User: The target is a ZW10 C-terminal helical domain-containing protein from Exobasidiomycetes.

Target sequence: MSALGALVEHVLSRVLSEVEDLEDISEKESERIAEAVKLLAPLEDLFVDPRSGQTAVALFVPSWFKCSYLCEILTGSLADIDFLYSEAAALVDYSPRELAKLVRALFADTPKRQKLLEKFVIAPPT

Starting nanobody, numbered sequentially: QVQLVESGGGLVQAGGSLRLSCVVSGSILSNYKMGWYRQAPGKQRELVAAIYQAGVTYYVDSVKGRFTISKDNAKKTVYLQMNSLKPEDTADYFCNLDRGRGYSFDVWGQGTQVTVSS

The predicted pose of the binder on its target:
């Protein structure tokens, strides 16, 4: 269990690190990265208590949910990312700087992109 | 080929409940953002509820506290539990699978009619 969790964590942290370094991500690349990460999704079942159905995946794989939300960011629209950040408060594992870098890498320089980026810059960490 | 089949619509009195189902074939349900839209006669289709890949949910304000979106990955089914129904909820309800920003279009079901009588 812990050895499997460590292996999965190593892979996911490498994915997060490599994606963070990309300055331009095409729509095809974002889809391929998200699909590759989703191939690991069934492994969550190995960390679920079969009696309660509760997951312990975050205990063994700390990057699990950050990587799940990476898939949301990679495949989502600007409106999806805005909702997840602003209203749902679901992107808590990401700093505003990380989100801005990803959004710049994923989307063309449009007024819609600029409006979202301003939310990240104007709302510094509290 | 991804296909969506809705069911569970019908006629119900105001204050009643319905559960809509959307069965997904030809794809893995957990890989996509799923949603329920509705369209009343003469109006544009509007998003009612969505469930994101990681399980976060969205609801339009007019249905918050009354509707619940959920999914069962093993059954490849998305549900919309509709409680405290109002005549204003009368519409065709459509299931949607968002294929992501790399595709030119979403996948839609044929819809299921919900009619709420006063």
């Amino acid at each position: 269990m812990s050895a499997l969790g460590a292996l999965v964590e190593h892979v996911l942290s490498r994915v997060l690190s490599e994606v963070e370094d990309l300055e331009d991500i095409s729509e095809k690349e974002s889809e391929r990265i998200a699909e590759a990460v989703k191939l690991l999704a069934p492994l969550e079942d190995l960390f679920v208590d079969p009696r309660s159905g509760q997951t312990a995946v975050a205990l063994f794989v700390p990057s699990w949910f950050k990587c799940s939300y990476l898939c949301e960011i990679l495949t989502g629209s600007l409106a999806d990312i805005d909702f997840l950040y602003s209203e749902a408060a679901a992107l808590v594992d990401y700093s505003p700087r990380e989100l801005a870098k990803l959004v710049r890498a994923l989307f063309a320089d449009t007024p819609k992109r600029q409006k979202l980026l301003e939310k990240f810059v104007i709302a510094p960490p509290t | 080929q991804v296909q969506l089949v809705e069911s569970g619509g019908g006629l119900v009195q105001a204050g009643g409940s319905l559960r809509l189902s959307c069965v997904v074939s030809g794809s893995i349900l957990s890989n996509y953002k799923m949603g329920w839209y509705r369209q009343a006669p003469g109006k544009q289709r509007e998003l009612v509820a969505a469930i994101y890949q990681a399980g976060v949910t969205y609801y339009v304000d007019s249905v918050k506290g009354r509707f619940t979106i959920s999914k069962d990955n093993a059954k490849k089914t998305v549900y919309l539990q509709m409680n405290s129904l109002k005549p204003e909820d009368t519409a065709d309800y459509f299931c949607n699978l968002d294929r992501g920003r790399g595709y030119s279009f979403d996948v839609w079901g044929q819809g299921t009619q919900v009619t709420v009588s006063s």

All structures and changes in binding here are predictions, not measurements.

What does Gly100Arg/Gly102Tyr do in the binder's CDR3?

Model: Predicted affinity is lower, so the start remains the running best. The glycines make little contact, whereas Arg100 forms a salt bridge with target Glu27, and Tyr102 meets target Glu27 and Phe107. However, binder Arg101 loses its backbone hydrogen bond to target Thr75, suggesting the loop needs glycine's flexibility.

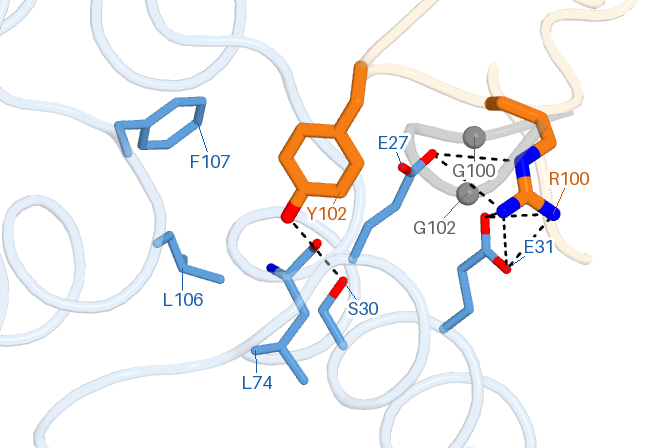
Gly100Arg/Gly102Tyr near target Glu27 and Phe107, with old side chains gray, new ones orange and target residues blue. In every panel, a dashed line is a polar contact in that particular model; the discussion ignores those that don't recur across predictions.

User: What about Leu29Ile/Asp98Arg, in CDR1 and CDR3?

Model: This mutant is more likely to bind, by the model, and becomes the running best. Ile29 only grazes target Lys38, and Arg98 has no steady partner. Removing Asp98 plausibly relieves repulsion from target Asp80, though hydrogen bonds also rearrange elsewhere and neither substitution is tested alone.

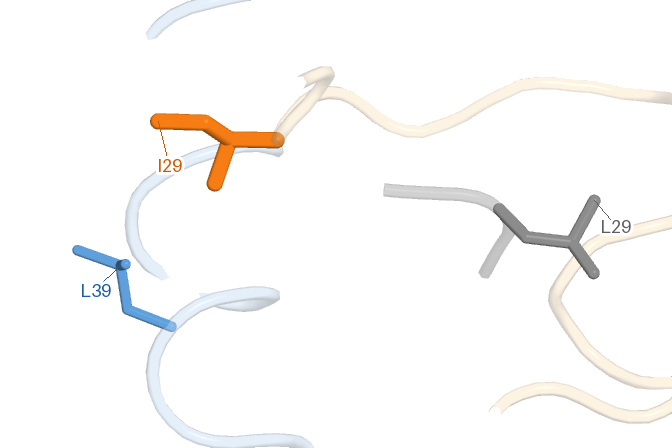
Leu29Ile beside target Leu39.

User: And Ser30Phe/Ala54Leu, in CDR1 and CDR2?

Model: Predicted affinity rises, and both substitutions are carried forward. Phe30 gives up serine's contacts with target Glu35 and Lys38. Leu54 keeps the backbone hydrogen bond to target Glu72 and reaches target Ser68 as well as Tyr69, so it may fill that helical surface better.

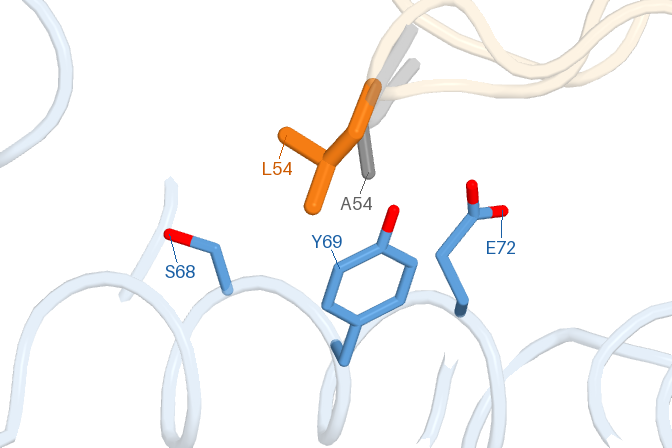
Ala54Leu beside target Ser68, Tyr69 and Glu72.

User: How does Tyr52Val/Gln53Val fare in CDR2?

Model: It is far less likely to bind, by the model, and cannot be placed reliably. Valines probably cannot replace Tyr52's packing against target Phe83 and Leu84, or Gln53's hydrogen bonds to target Lys38, Glu72 and Thr75.

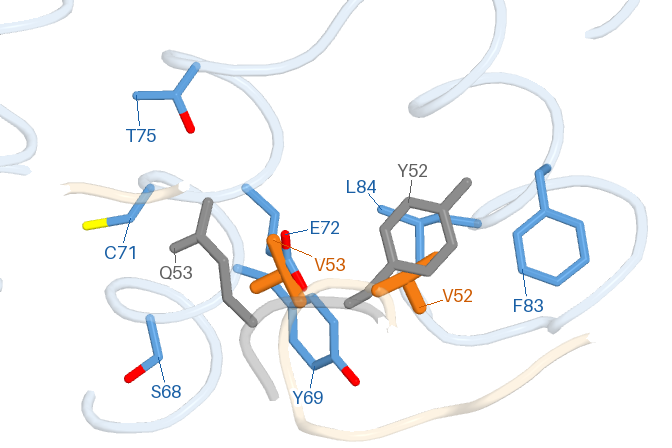
Tyr52Val/Gln53Val overlaid on the earlier pose, near target Glu72, Thr75 and Phe83.

User: What happens with Tyr52Asn/Leu54Phe?

Model: Predicted affinity falls sharply, leaving no trustworthy pose. Asparagine lacks the ring that lies against target Phe83 and Leu84, while phenylalanine may be too bulky for leucine's place by target Ser68 and Tyr69.

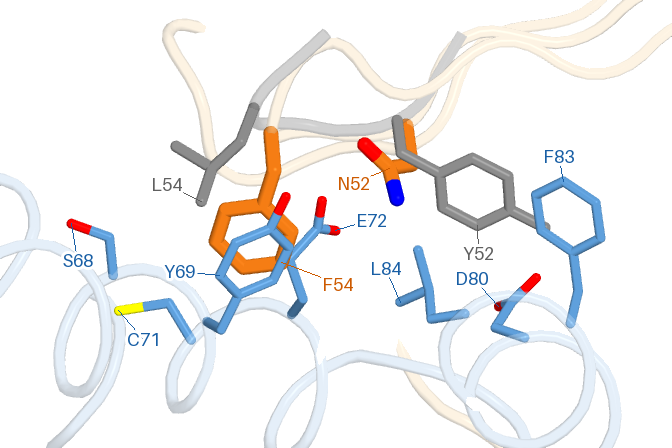
Tyr52Asn/Leu54Phe overlaid on the earlier pose, near target Ser68, Tyr69 and Leu84.

User: And Leu54Asp/Tyr58Asp, both in CDR2?

Model: The model makes binding much less likely, and the pose is uncertain. Leu54's packing against target Tyr69 and Tyr58's against target Phe83 presumably suit short, charged side chains poorly, especially near acidic target Glu72.

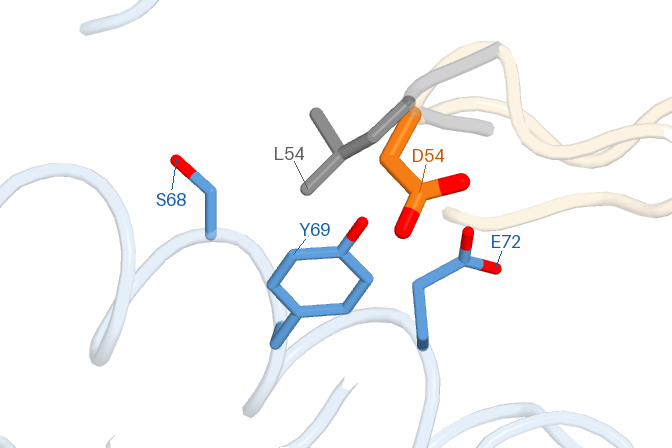
Leu54Asp overlaid on the earlier pose, near target Ser68, Tyr69 and Glu72.

User: What does Val56Met/Tyr103His do, in CDR2 and CDR3?

Model: It raises predicted affinity and becomes the running best. Val56 touches target Phe83 and Leu84, whereas the longer, flexible Met56 lies against target Phe65, Ser68 and Tyr69. Tyr103 simply rests on target Ser77, but His103 hydrogen-bonds to both Ser77 and Asp80. Binder Tyr52 loses its bond to that aspartate, while framework Leu47 gains contact with target Phe83. Either substitution could drive the gain.

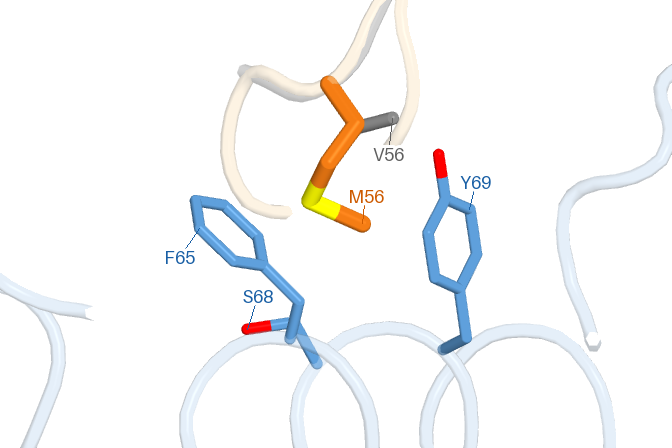
Val56Met beside target Phe65, Ser68 and Tyr69.

User: How about Tyr52Leu/Arg99Asn?

Model: Predicted affinity is much lower. In a shifted pose, Leu52 still reaches target Leu84, but Asn99 in CDR3 loses arginine's salt bridges to target Glu31 and Glu35. That lost charge pairing is a likely cost.

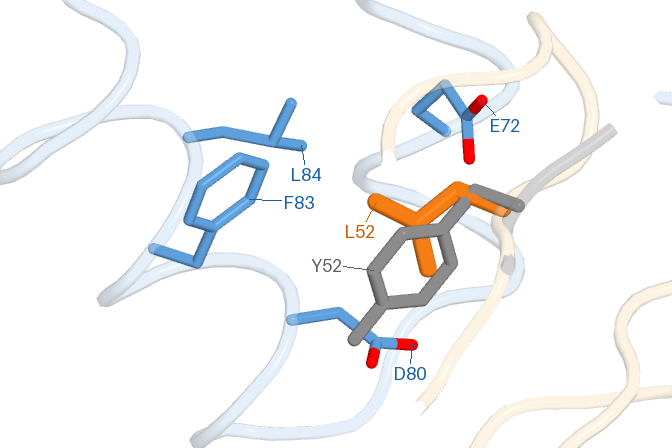
Tyr52Leu among target Glu72, Asp80, Phe83 and Leu84.

User: And Tyr52Trp/Ser104Gly?

Model: By the model, this mutant is less likely to bind. Tryptophan adds packing against target Tyr69, Phe83 and Ala88, and Ser104 has only a glancing contact with target Glu27 to lose. Yet binder His103 loses both hydrogen bonds, perhaps because glycine loosens CDR3 or the larger ring displaces it.

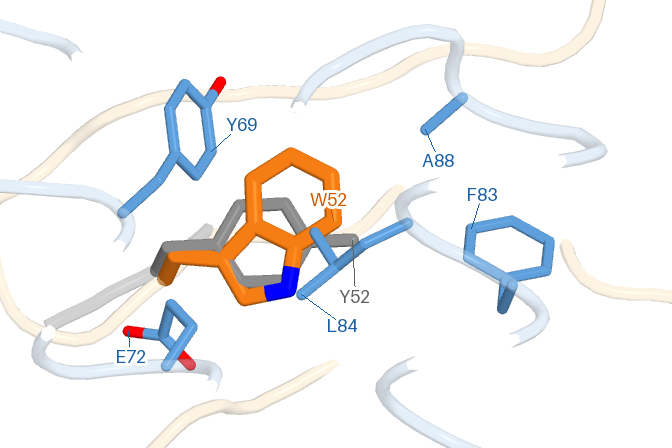
Tyr52Trp among target Tyr69, Phe83, Leu84 and Ala88.

User: What comes of Asn31Asp/Arg101Tyr, in CDR1 and CDR3?

Model: Predicted affinity drops steeply. Asp31 loses asparagine's hydrogen bond to target Glu35, possibly through charge repulsion. Tyr101 keeps arginine's packing against target Glu27, Leu106 and Phe107, but the pose moves and binder Gln53 loses hydrogen bonds to target Lys38 and Glu72.

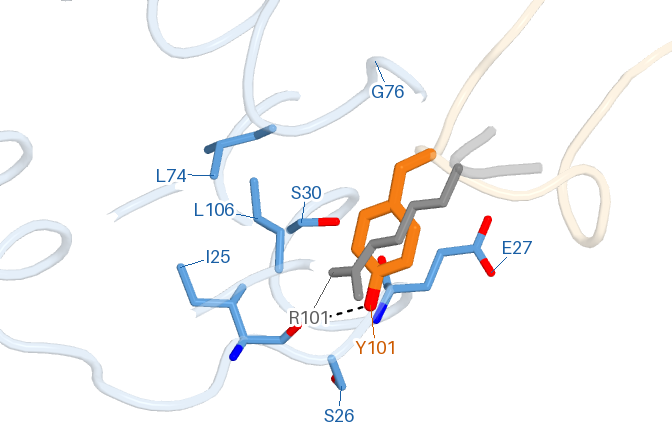
Arg101Tyr near target Ile25, Glu27, Ser30 and Leu106.

User: What about Gly100Leu/Ser104Asn?

Model: Binding is far less likely, by the model, with no dependable pose. In the running best, Gly100 bonds backbone to backbone with target Thr75 and Ser77. Leucine may obstruct that close approach, though Asn104 could also contribute.

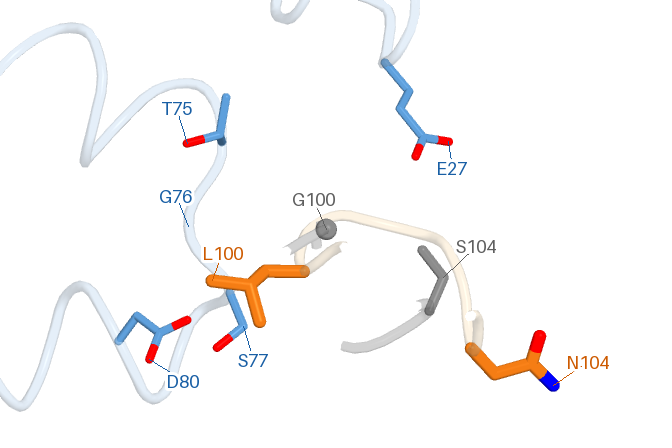
Gly100Leu/Ser104Asn near target Glu27, Thr75 and Ser77.

User: How does Leu54Thr/Tyr58Phe compare?

Model: Its predicted affinity is far lower. Thr54 gains a hydrogen bond to target Glu72 but loses leucine's contact with target Lys38, and Phe58 keeps target Phe83 but loses Ala88. The binder shifts, pulling its Met56 off target Phe65 and Ser68, which may outweigh the new bond.

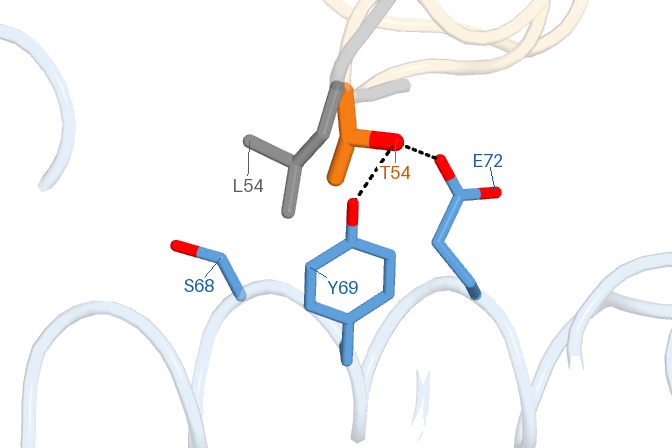
Leu54Thr beside target Ser68, Tyr69 and Glu72.

User: And Asn31Gln/Arg101Phe?

Model: The model finds it much less likely to bind and settles on no clear pose. Phenylalanine cannot reproduce Arg101's hydrogen bonds to target Ser30 and the backbone of target Ile25, Ser26 and Leu106. The longer Gln31 may also fit poorly beside target Glu35.

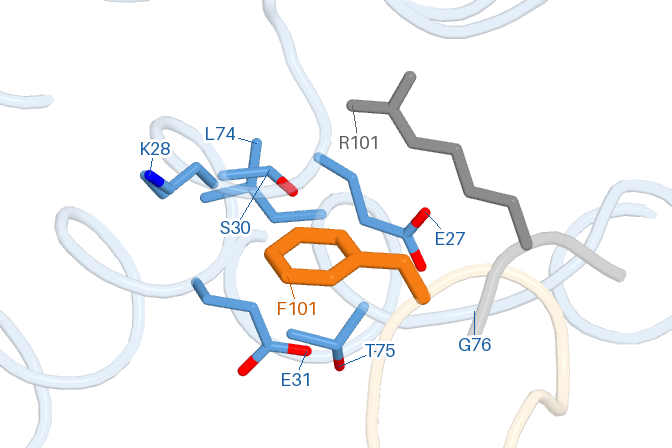
Arg101Phe overlaid on the earlier pose, near target Glu27, Ser30 and Thr75.

User: What does Leu54Lys/Tyr58Ile do?

Model: It lowers predicted affinity greatly, and the binder's placement is unreliable. Lysine could be repelled by target Lys38, which Leu54 touches, while isoleucine may not span target Phe83 and Ala88 as Tyr58 does.

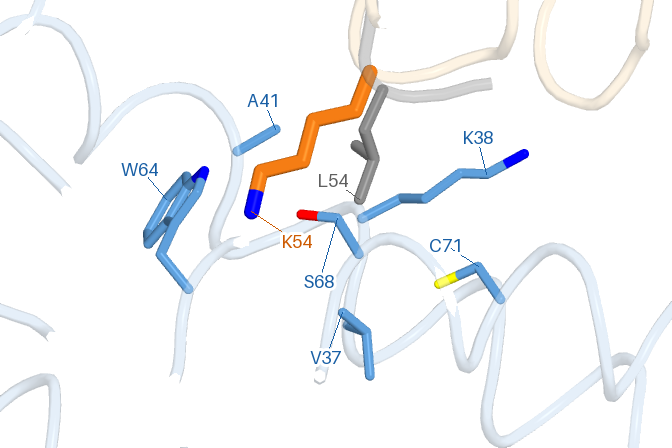
Leu54Lys overlaid on the earlier pose, near target Lys38, Ala41 and Ser68.

User: What about Met56Ile/His103Tyr?

Model: Predicted affinity is lower. As the pose shifts, branched Ile56 trades methionine's patch around target Phe65 for one around target Phe83 and Leu84. Tyr103 still touches target Ser77 but lacks histidine's hydrogen bonds. Either loss could matter.

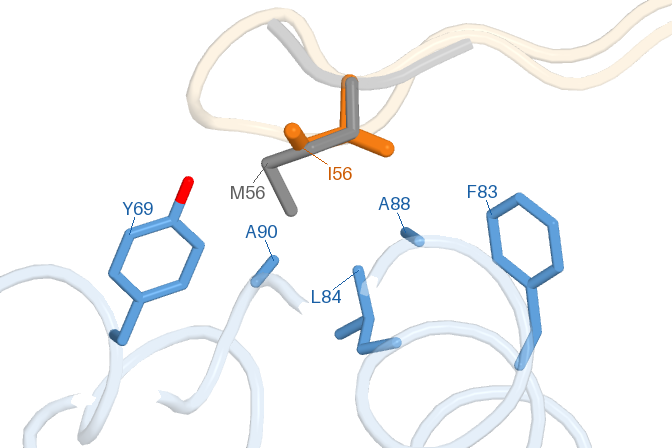
Met56Ile near target Phe83, Leu84, Ala88 and Ala90.

User: And Asn31Leu/His103Tyr?

Model: This pair is less likely to bind, by the model. Neither new residue holds a steady contact, so Asn31's hydrogen bonds to target Glu35 and Lys38 disappear, along with His103's to target Ser77 and Asp80. Both sites appear to prefer compact polar side chains.

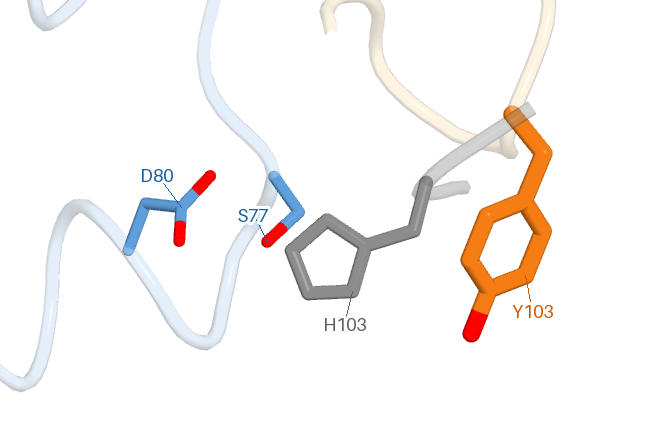
His103Tyr beside target Ser77 and Asp80.

User: How does Met56Tyr/Arg98Lys fare?

Model: Predicted affinity declines. Tyr56 hydrogen-bonds to target Tyr69 but leaves target Phe65 and Ser68, and in the altered pose binder Gln53 loses bonds to target Cys71 and Glu72. These losses may matter more than Arg98's faint contact with target Asp80, which lysine lacks.

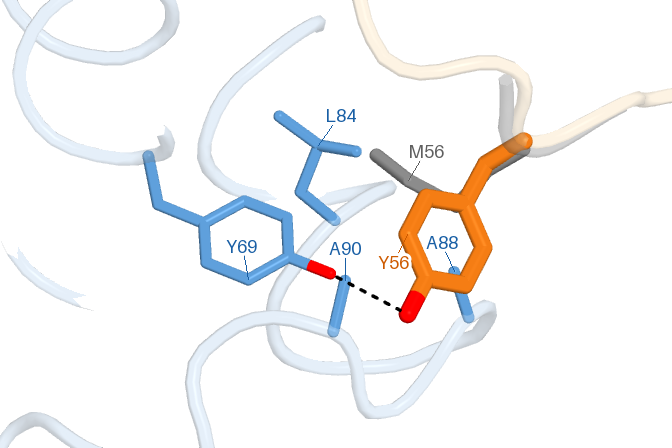
Met56Tyr near target Tyr69, Leu84, Ala88 and Ala90.

User: Which design is best overall?

Model: The mutant carrying Leu29Ile/Ser30Phe/Ala54Leu/Val56Met/Asp98Arg/Tyr103His. Its predicted affinity is far higher than the start's, and its interface is modelled with confidence.

Final sequence: QVQLVESGGGLVQAGGSLRLSCVVSGSIIFNYKMGWYRQAPGKQRELVAAIYQLGMTYYVDSVKGRFTISKDNAKKTVYLQMNSLKPEDTADYFCNLRRGRGHSFDVWGQGTQVTVSS

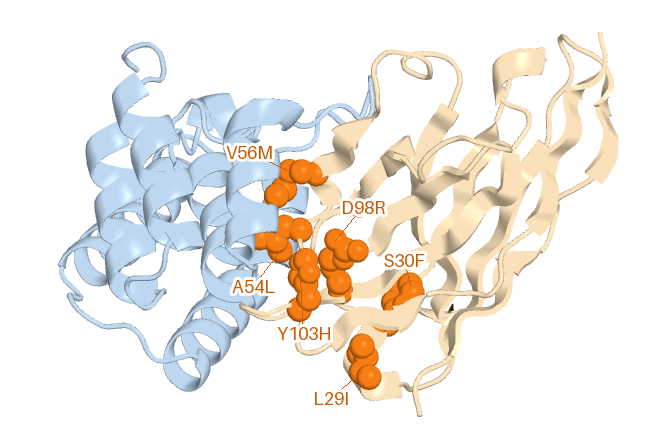
The final complex, with the target pale blue, the binder pale orange and substituted side chains as orange spheres.

User: What does this target want from a binder?

Model: Because the substitutions come in pairs, preferences at single positions are inferences. In CDR2, the predictions favor hydrophobic packing: Tyr52 against target Leu84, Leu54 against target Lys38 and Ser68, flexible Met56 against target Phe65 and Tyr69, and Tyr58 with framework Leu47 against target Phe83. Neutral amides supply hydrogen bonds alongside, from Gln53 to target Lys38, Glu72 and Thr75, and from CDR1's Asn31 to target Glu35.

For the acidic patches, they favor positive or hydrogen-bonding partners: binder Lys33 and His103 at target Asp80, and binder Arg99 at target Glu31 and Glu35. Gly100 lets CDR3 approach the target's backbone, while Arg101 bonds to the target loops around Ile25 and Leu106.

The predictions argue against acidic side chains near the target's carboxylates, bulk at binder position 100, and replacing Tyr52 or Tyr58. They also disfavor new local contacts that come at the expense of the hydrogen bonds made by binder Gln53 and His103.